Designing a minibinder against an Actinomycetes SCP2 domain protein

The target is an SCP2 sterol-binding domain-containing protein from an Actinomycetes bacterium, possibly one domain of it: MLLERAQAVTPDSVEAFFEELASRGHEPLLRKATGSARFDVGDGKRTERWSVTIDKGDIRVSRKNAAADCVVRADKASFERAVVGDLNLMAAVLRGEVVVEGDPRLLVVIQRLFPRPSGRRPRRKSSGSARKPK

The starting binder is an 84-residue helical minibinder: DVLEEYIDILLKSKSLEEYVKNQIELYKKYGLSPQRVRFLEVILEAIRSGDFSDEENKEILDQLYDKFKKKGDRAKKFIKILGQ

Predicted structure:
């Protein structure tokens, strides 16, 4: 079942981010990583929790409130910007906007799941490849 | 006072490593969160070990500076809010 009820509306970009991670299943950038992270995303009234388990690049996502090696706490507005590439997660952590508890080395790995301001492709030698419209 | 020193560190730091090192010193100086000090110390070691590419370091530092680059002196006031 596609996200068809969203119909050009993205009512929850945080949910879309984690659903894409779950459907991706394997992330080569995390091939050497094993651990768990929980993202606690709050809007001042309630907290949504997303647990991400990484096993040598294999990603699982659940909504369980599980203990994790690394816990990332953010308000929803900030996290929405992070998942669309408008906010660098590490910069937000370093200025105290996003709080991280637990294993900081895992954060270094996990932050690569997030898109960067220049889009989602890793930077390589400028190949000059042009994106084709669809 | 702490916020003013936080802003001064942001303006003086020329690399991500320097920024993180200065942040650790700030937190220790004012007896702020020991948990965050331990966090920053691990991040500092990750930077020194090359776990962040030069491009990642620059991108992170640029986002830390973002409001200053666009607003000059008024950015100081907005960073007070961010440094809470």
């Amino acid at each position: 079942m596609l996200l068809e009820r969203a119909q050009a509306v993205t009512p929850d970009s945080v949910e879309a981010f984690f659903e894409e991670l779950a459907s991706r299943g394997h992330e080569p950038l995390l091939r050497k990583a094993t651990g768990s992270a929980r993202f606690d995303v709050g809007d001042g009234k309630r907290t949504e929790r997303w647990s991400v388990t990484i096993d040598k690049g294999d990603i699982r996502v659940s909504r369980k409130n599980a203990a994790a090696d690394c816990v990332v706490r953010a308000d929803k507005a900030s996290f929405e910007r992070a998942v669309v590439g408008d906010l660098n997660l590490m910069a937000a952590v370093l200025r105290g906007e996003v709080v991280v508890e637990g294993d900081p080395r895992l954060l270094v790995v996990i932050q690569r799941l997030f898109p960067r301001p220049s889009g989602r492709r890793p930077r390589r030698k400028s190949s000059g490849s042009a994106r084709k419209p669809k | 006072d702490v916020l003013e020193e936080y802003i001064d560190i942001l303006l003086k730091s020329k690399s991500l490593e320097e920024y993180v090192k200065n942040q650790i010193e700030l937190y220790k100086k004012y007896g702020l969160s020991p948990q965050r000090v331990r966090f920053l110390e691990v991040i500092l070691e990750a930077i020194r070990s090359g776990d962040f590419s030069d491009e990642e370091n620059k991108e992170i530092l640029d986002q830390l500076y973002d409001k200053f680059k666009k607003k000059g002196d008024r950015a100081k006031k907005f960073i007070k809010i961010l440094g809470q």

The site includes a nonpolar patch formed by target Met90, Ala91, Val93, Leu94, Val100, Pro104, Leu107 and Val108. Binder Val20, Phe39, Val42, Phe52, Ile60 and Leu64 lie against it. Binder Arg36 and Gln63 hydrogen-bond to the target backbone, while Glu56 and Glu59 form salt bridges with target Arg112 and Arg116, respectively. Throughout, residues numbered up to 84 are the binder's, and higher numbers are the target's.

All structures and binding effects described here are inferred by computation, not observed in experiments. Each trial alters the baseline, the best design so far, and is compared with it.

1. Gln35→Asn/Arg36→Gln performs about as well as the baseline in silico and is not kept. Position 35 has no steady target contact in either form. Arg36 hydrogen-bonds to the backbone of target Val93 and Leu94, and the shorter Gln does not, which suggests that these bonds contribute little here.

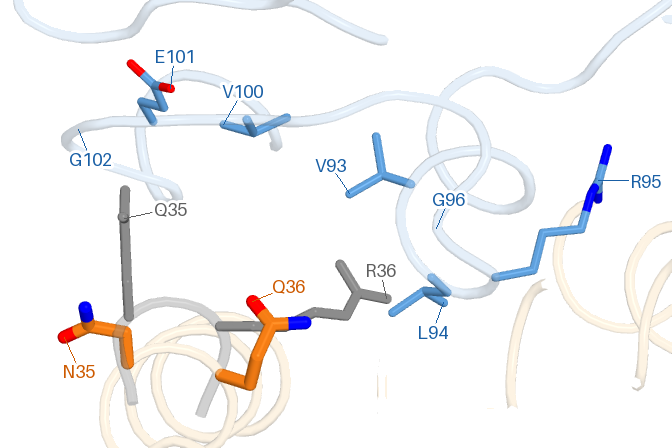
Arg36→Gln and Gln35→Asn near target Val93 and Leu94, with old side chains gray, new ones orange and target residues blue. Here and below, any dashes link polar atoms that lie close in one sampled model; the description keeps to bonds found in a majority of the models.

2. Ile43→Asp/Glu55→Phe brings a large predicted loss, and the binder can no longer be placed reliably. Ile43 grazes target Pro104 and Val108, whereas Glu55 has no regular partner. Putting a carboxylate beside a nonpolar surface may be costly, but neither change is tested alone.

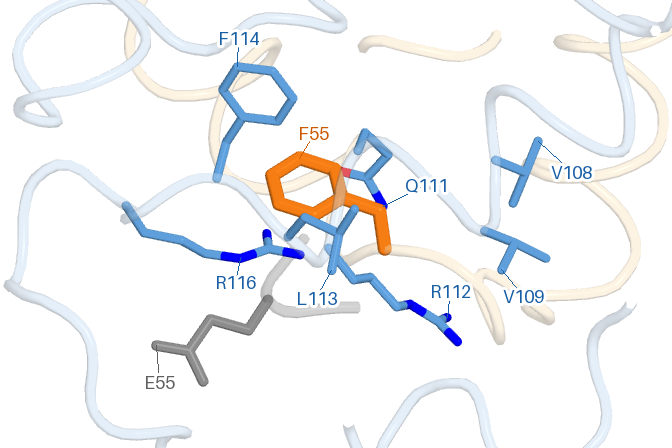
Glu55→Phe, with the variant laid onto the earlier pose, near target Gln111, Arg112 and Arg116.

3. Glu56→Val/Gln63→Leu is predicted to destabilize the complex greatly, leaving its geometry uncertain. In the baseline, Glu56 pairs with target Arg112, and Gln63 hydrogen-bonds to the backbone of target Asp86 and Asn88. Hydrocarbon side chains can do neither job, a plausible reason for the loss.

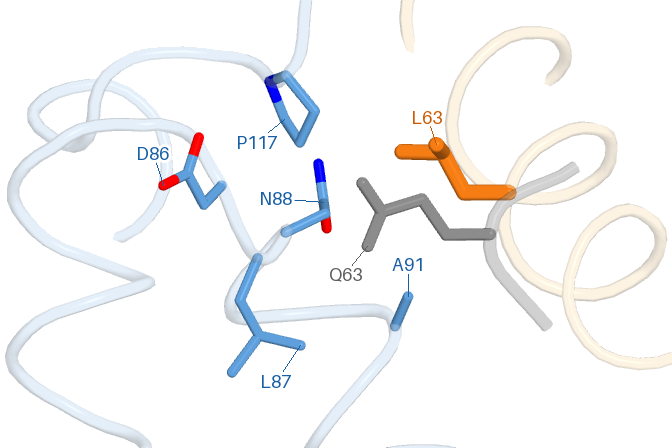
Gln63→Leu beside target Asp86, Leu87 and Asn88.

4. With Glu55→Gln/Glu56→Ala, predicted binding is essentially unchanged, so the baseline stays. Ala56 gives up the salt bridge to target Arg112, and Gln55 only brushes Arg120. Elsewhere, binder Lys77 pairs with target Glu97 and Ile81 meets Gly96. The lost bridge appears dispensable, which casts suspicion on the Gln63 change in trial 3.

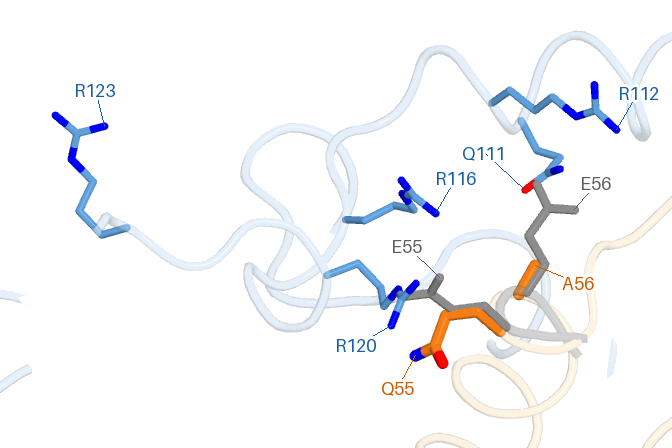
Glu56→Ala and Glu55→Gln near target Arg112, Arg116 and Arg120.

5. Glu55→Trp/Glu56→Lys/Glu59→Asp/Gln63→Ile underperforms by a wide margin in silico and yields no trustworthy bound structure. The changes reverse the charge facing target Arg112, shorten the partner of Arg116 and remove the amide that bonds to Asp86 and Asn88. Any of these, or the bulky Trp, could contribute.

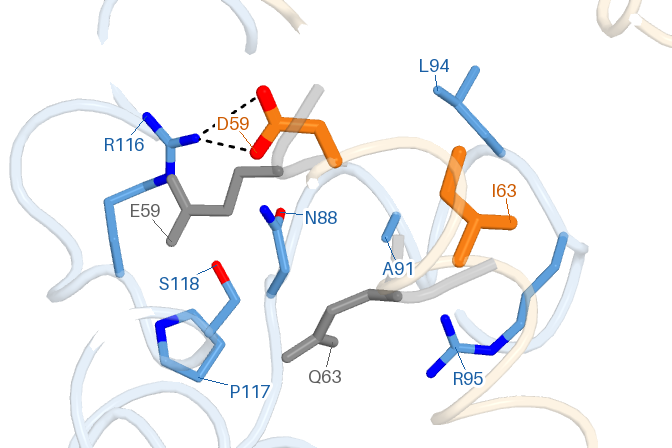
Gln63→Ile and Glu59→Asp with target Asn88, Ala91, Arg116 and Pro117.

6. Leu40→Phe gives neither a predicted gain nor a loss, and is set aside. Leu40 just reaches target Leu94, while the larger ring rests against it, and binder Ile81 gains contact with Gly96. Extra packing does not necessarily improve a design.

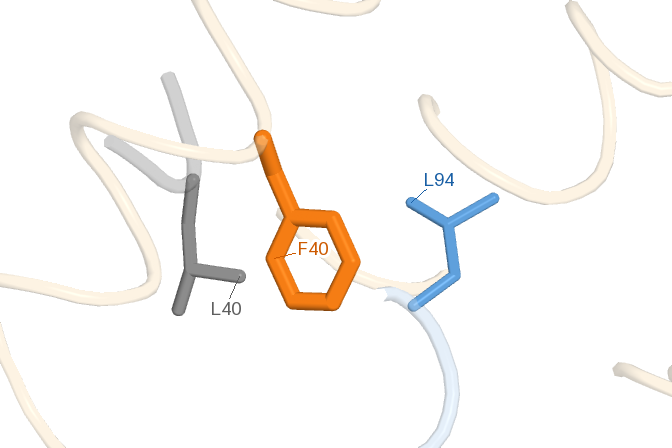
Leu40→Phe beside target Leu94.

7. Glu56→Pro produces a large predicted loss, with no dependable placement of the binder. Losing the salt bridge to target Arg112 is an unlikely explanation, since Ala is tolerated in trial 4. Proline lacks a backbone NH and restricts backbone geometry, so it probably disturbs helix 4, which also carries Ile60 and Gln63.

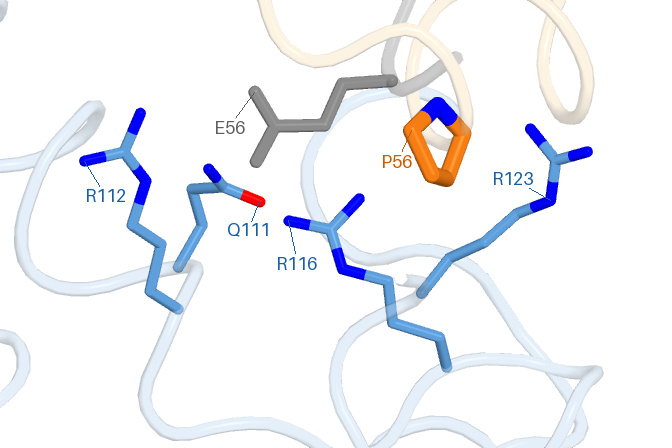
Glu56→Pro, with the variant laid onto the earlier pose, near target Gln111, Arg112 and Arg116.

8. Glu56→Gln/Ile60→Leu underperforms the baseline in silico. Gln56 trades the Arg112 bridge for glancing contacts with target Gln111 and Arg116. Leu60 covers target Met90 and Ala91 as Ile does, but binder Gln63 loses its bond to Asp86 and its packing with Leu87. The different branching of Leu may shift the helix, though its effect is not isolated.

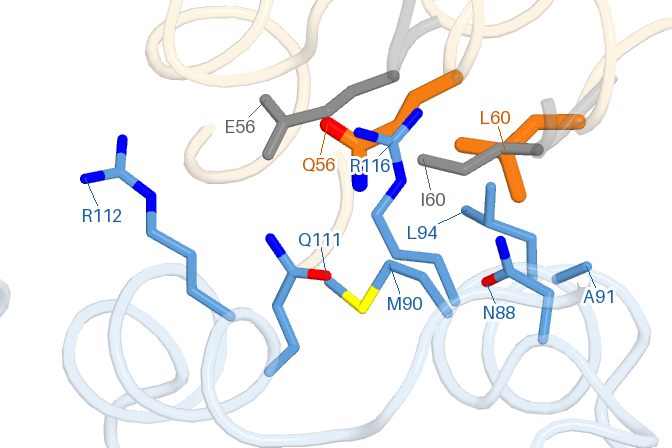
Ile60→Leu and Glu56→Gln with target Met90, Ala91, Gln111 and Arg112.

9. Glu56→Lys/Glu59→Asp is predicted to destabilize the complex. Both positions lose their salt bridges: Asp59 has no steady partner, and Lys56 puts a positive charge beside target Arg116. Repulsion in this arginine-rich region is a likely contributor. Binder Gln63 also loses its bond to Asp86.

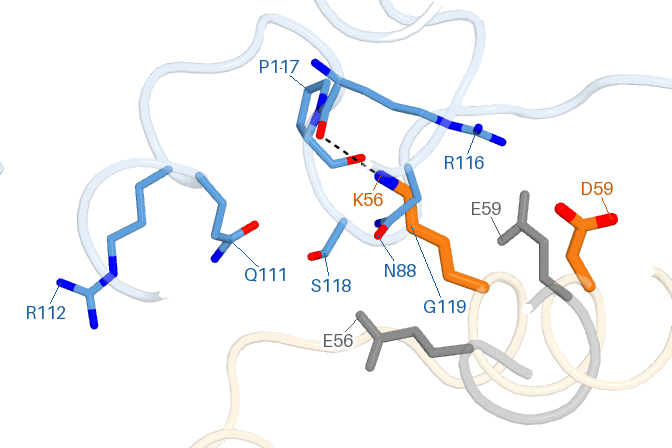
Glu56→Lys and Glu59→Asp near target Arg112, Arg116 and Pro117.

10. Glu59→Asp alone is level with the baseline in silico and is not adopted. The shorter acid only skims target Asn88 and Arg116, but binder Glu55 takes over the salt bridge to Arg116. This points to Lys56, alone or in combination with Asp59, as the problem in trial 9.

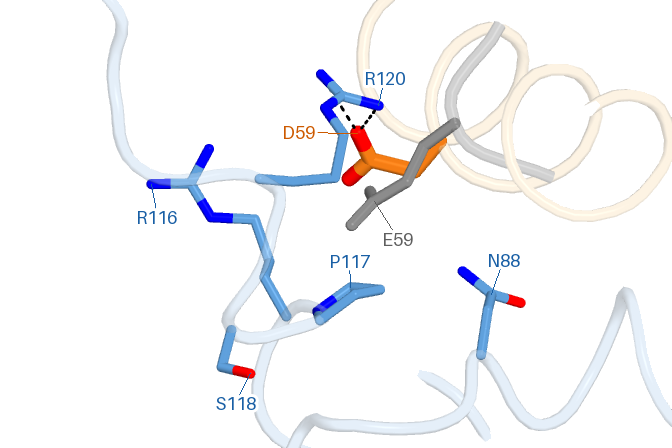
Glu59→Asp near target Asn88 and Arg116.

11. For Arg36→Asn/Leu64→Ala, the result is a predicted loss. Asn36 drops the backbone bonds to target Val93 and Leu94, and Ala64 hardly reaches Ala91, where Leu packs. Because replacing Arg36 is tolerated in trial 1, the missing nonpolar bulk at position 64 is the likelier cause.

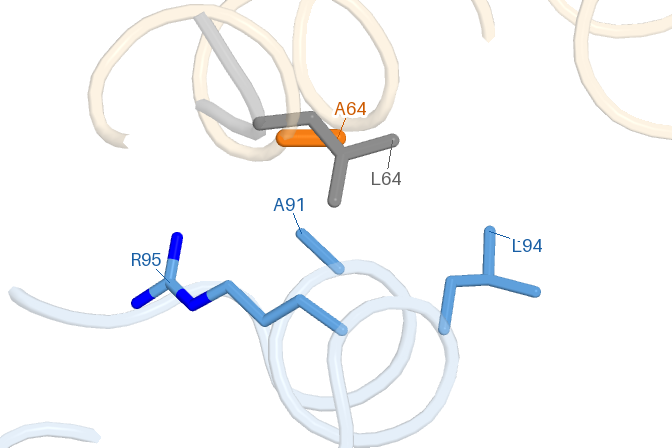
Leu64→Ala beside target Ala91, Leu94 and Arg95.

12. Lys77→Met outperforms the starting design in silico and becomes the baseline. Lys77 has no steady contact, whereas Met lies against target Arg95. A flexible, uncharged side chain can pack along an arginine without repelling it, which may explain the gain. Binder Gln84 also engages target Gly96 and Val99, and Glu55 pairs with Arg116, while Arg36 loses its bond to Val93.

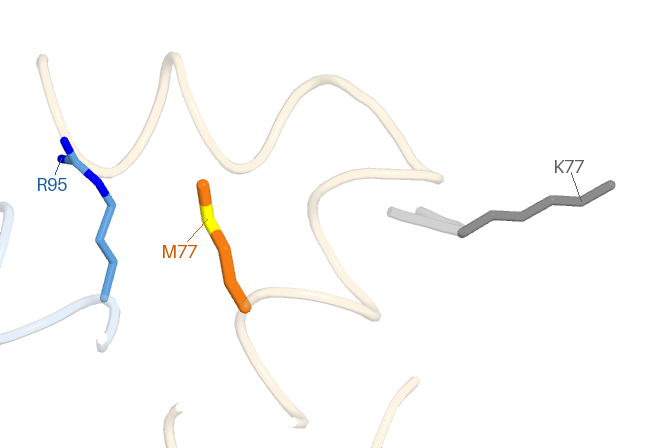
Lys77→Met beside target Arg95, with the old binder laid onto the new pose.

13. Asp51→Glu/Phe68→Asp gives a predicted gain, and both changes are carried forward. Glu51 keeps a backbone hydrogen bond to target Arg112 and exchanges a salt bridge with Arg105 for packing on Val108. Position 68 has no regular contact before or after. Nearby, however, binder Lys67 leaves target Arg95 and Asp66 pairs with it. Replacing repulsion with attraction may help, but neither change can claim the credit alone.

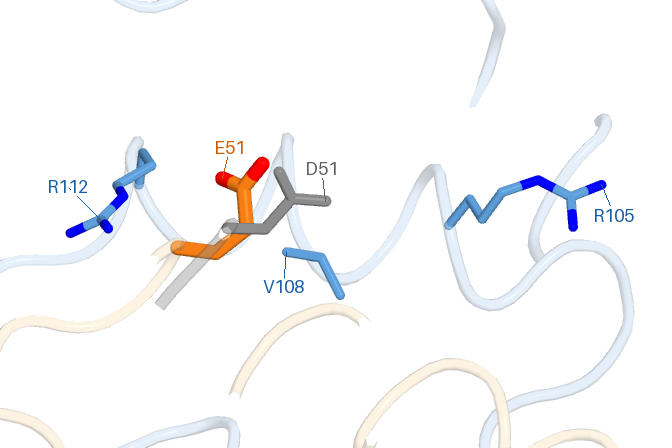
Asp51→Glu with target Arg105, Val108 and Arg112.

14. Glu56→Gln makes no appreciable predicted difference, and the baseline stands. In this baseline Glu56 forms a salt bridge with target Arg116, and Gln retains the packing there without the charge. Binder Glu59 gains hydrogen bonds to Asn88 and the Ser118 backbone, perhaps compensating.

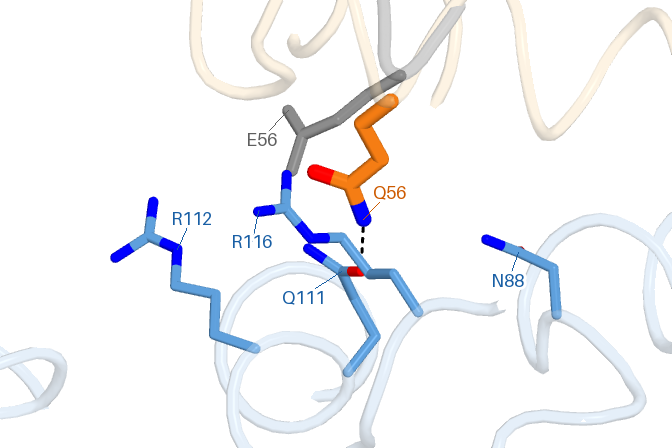
Glu56→Gln near target Asn88, Gln111 and Arg116.

15. Ile60→Tyr/Leu64→Ile underperforms in silico. Tyr60 keeps contact with target Met90, swaps Ala91 for Asn88 and hydrogen-bonds to Gln111. Ile64 adds Ala91 to the Leu94 and Arg95 contacts of Leu64. Yet binder Phe52 loses Met90 and Gln63 loses its bond to Asp86, so the new shapes may cost their neighbors more than they add.

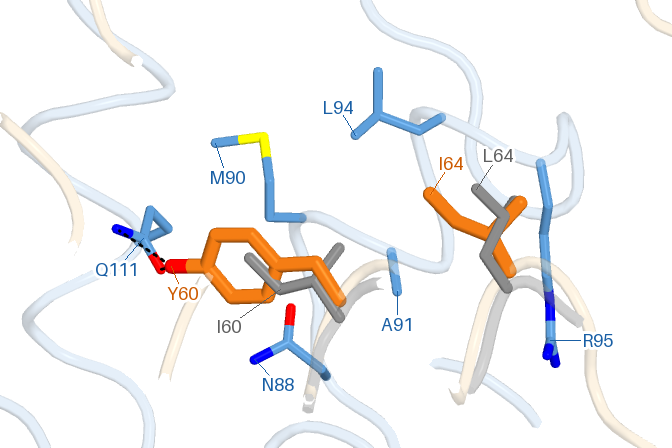
Ile60→Tyr and Leu64→Ile with target Met90, Ala91, Leu94 and Gln111.

16. Gln35→Asn/Phe39→Leu/Glu56→Gln/Lys69→Leu is predicted to stabilize the complex, and all four changes enter the baseline. Leu39 stays on target Val93 and Pro104, gains Val100 and releases Leu94 and Leu107. Gln56 remains against Arg116, Leu69 grazes Arg95, and Asn35 has no steady partner. Binder Glu51 and Phe52 now reach Gln111, and Arg36 regains its Val93 bond. The smaller Leu39 may seat better, or removing Lys69 may ease repulsion near Arg95, but the trial cannot separate these ideas.

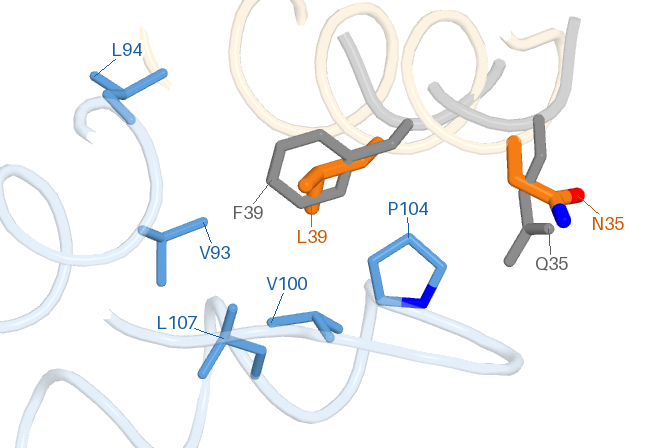
Phe39→Leu and Gln35→Asn with target Val93, Val100 and Pro104.

17. Val20→Ile/Glu59→Trp roughly matches the baseline in silico and is not retained. Ile20 turns a marginal contact with target Leu94 into packing. Trp59 gives up the Arg116 salt bridge and spreads across target Gly85, Leu87, Asn88, Arg116 and Pro117. The added surface may merely offset that bridge and other lost contacts, including the bond from binder Glu51 to Gln111.

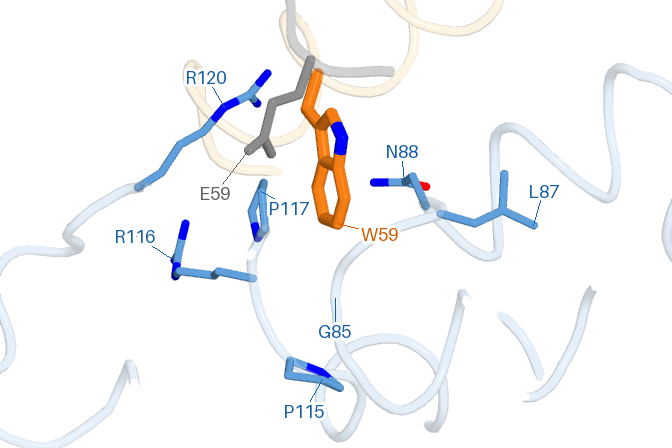
Glu59→Trp with target Leu87, Asn88, Arg116 and Pro117.

The best design overall comes from trial 16 and represents a large predicted gain over the start. It carries Gln35→Asn/Phe39→Leu/Asp51→Glu/Glu56→Gln/Phe68→Asp/Lys69→Leu/Lys77→Met, and its interface is modelled with confidence.

Its sequence is: DVLEEYIDILLKSKSLEEYVKNQIELYKKYGLSPNRVRLLEVILEAIRSGEFSDEQNKEILDQLYDKDLKKGDRAKMFIKILGQ

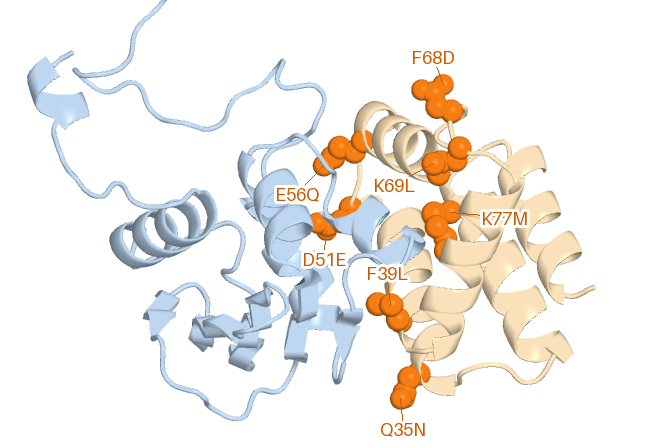
The final complex, with the target pale blue, the binder pale orange and side chains that differ from the start shown as orange spheres.

The predictions favor a binder that covers the target's nonpolar patch with well-fitted hydrophobic side chains. Leu39, Val42 and Ala46 cover target Val93, Val100, Pro104 and Val108, while Ile43, Phe52, Ile60 and Leu64 cover Met90, Ala91 and Leu94. Every variant that replaces Ile43, Ile60, Gln63 or Leu64 underperforms in silico, although each also carries other changes. Gln63 appears to supply the amide that the target backbone at Asp86 and Asn88 calls for.

Around that core, the predictions favor acidic or neutral residues facing the target's arginines: Met77 and Asp66 at Arg95, Glu51 at Arg112, and Glu55, Gln56 and Glu59 at Arg116. The individual salt bridges from positions 56 and 59 seem replaceable, and extra bulk at positions 20, 40 and 59 brings no predicted gain. The predictions argue against proline at position 56 and positive charge beside the target's arginines and, more tentatively, against a charge at 43, a nonpolar residue at 63 or a small one at 64.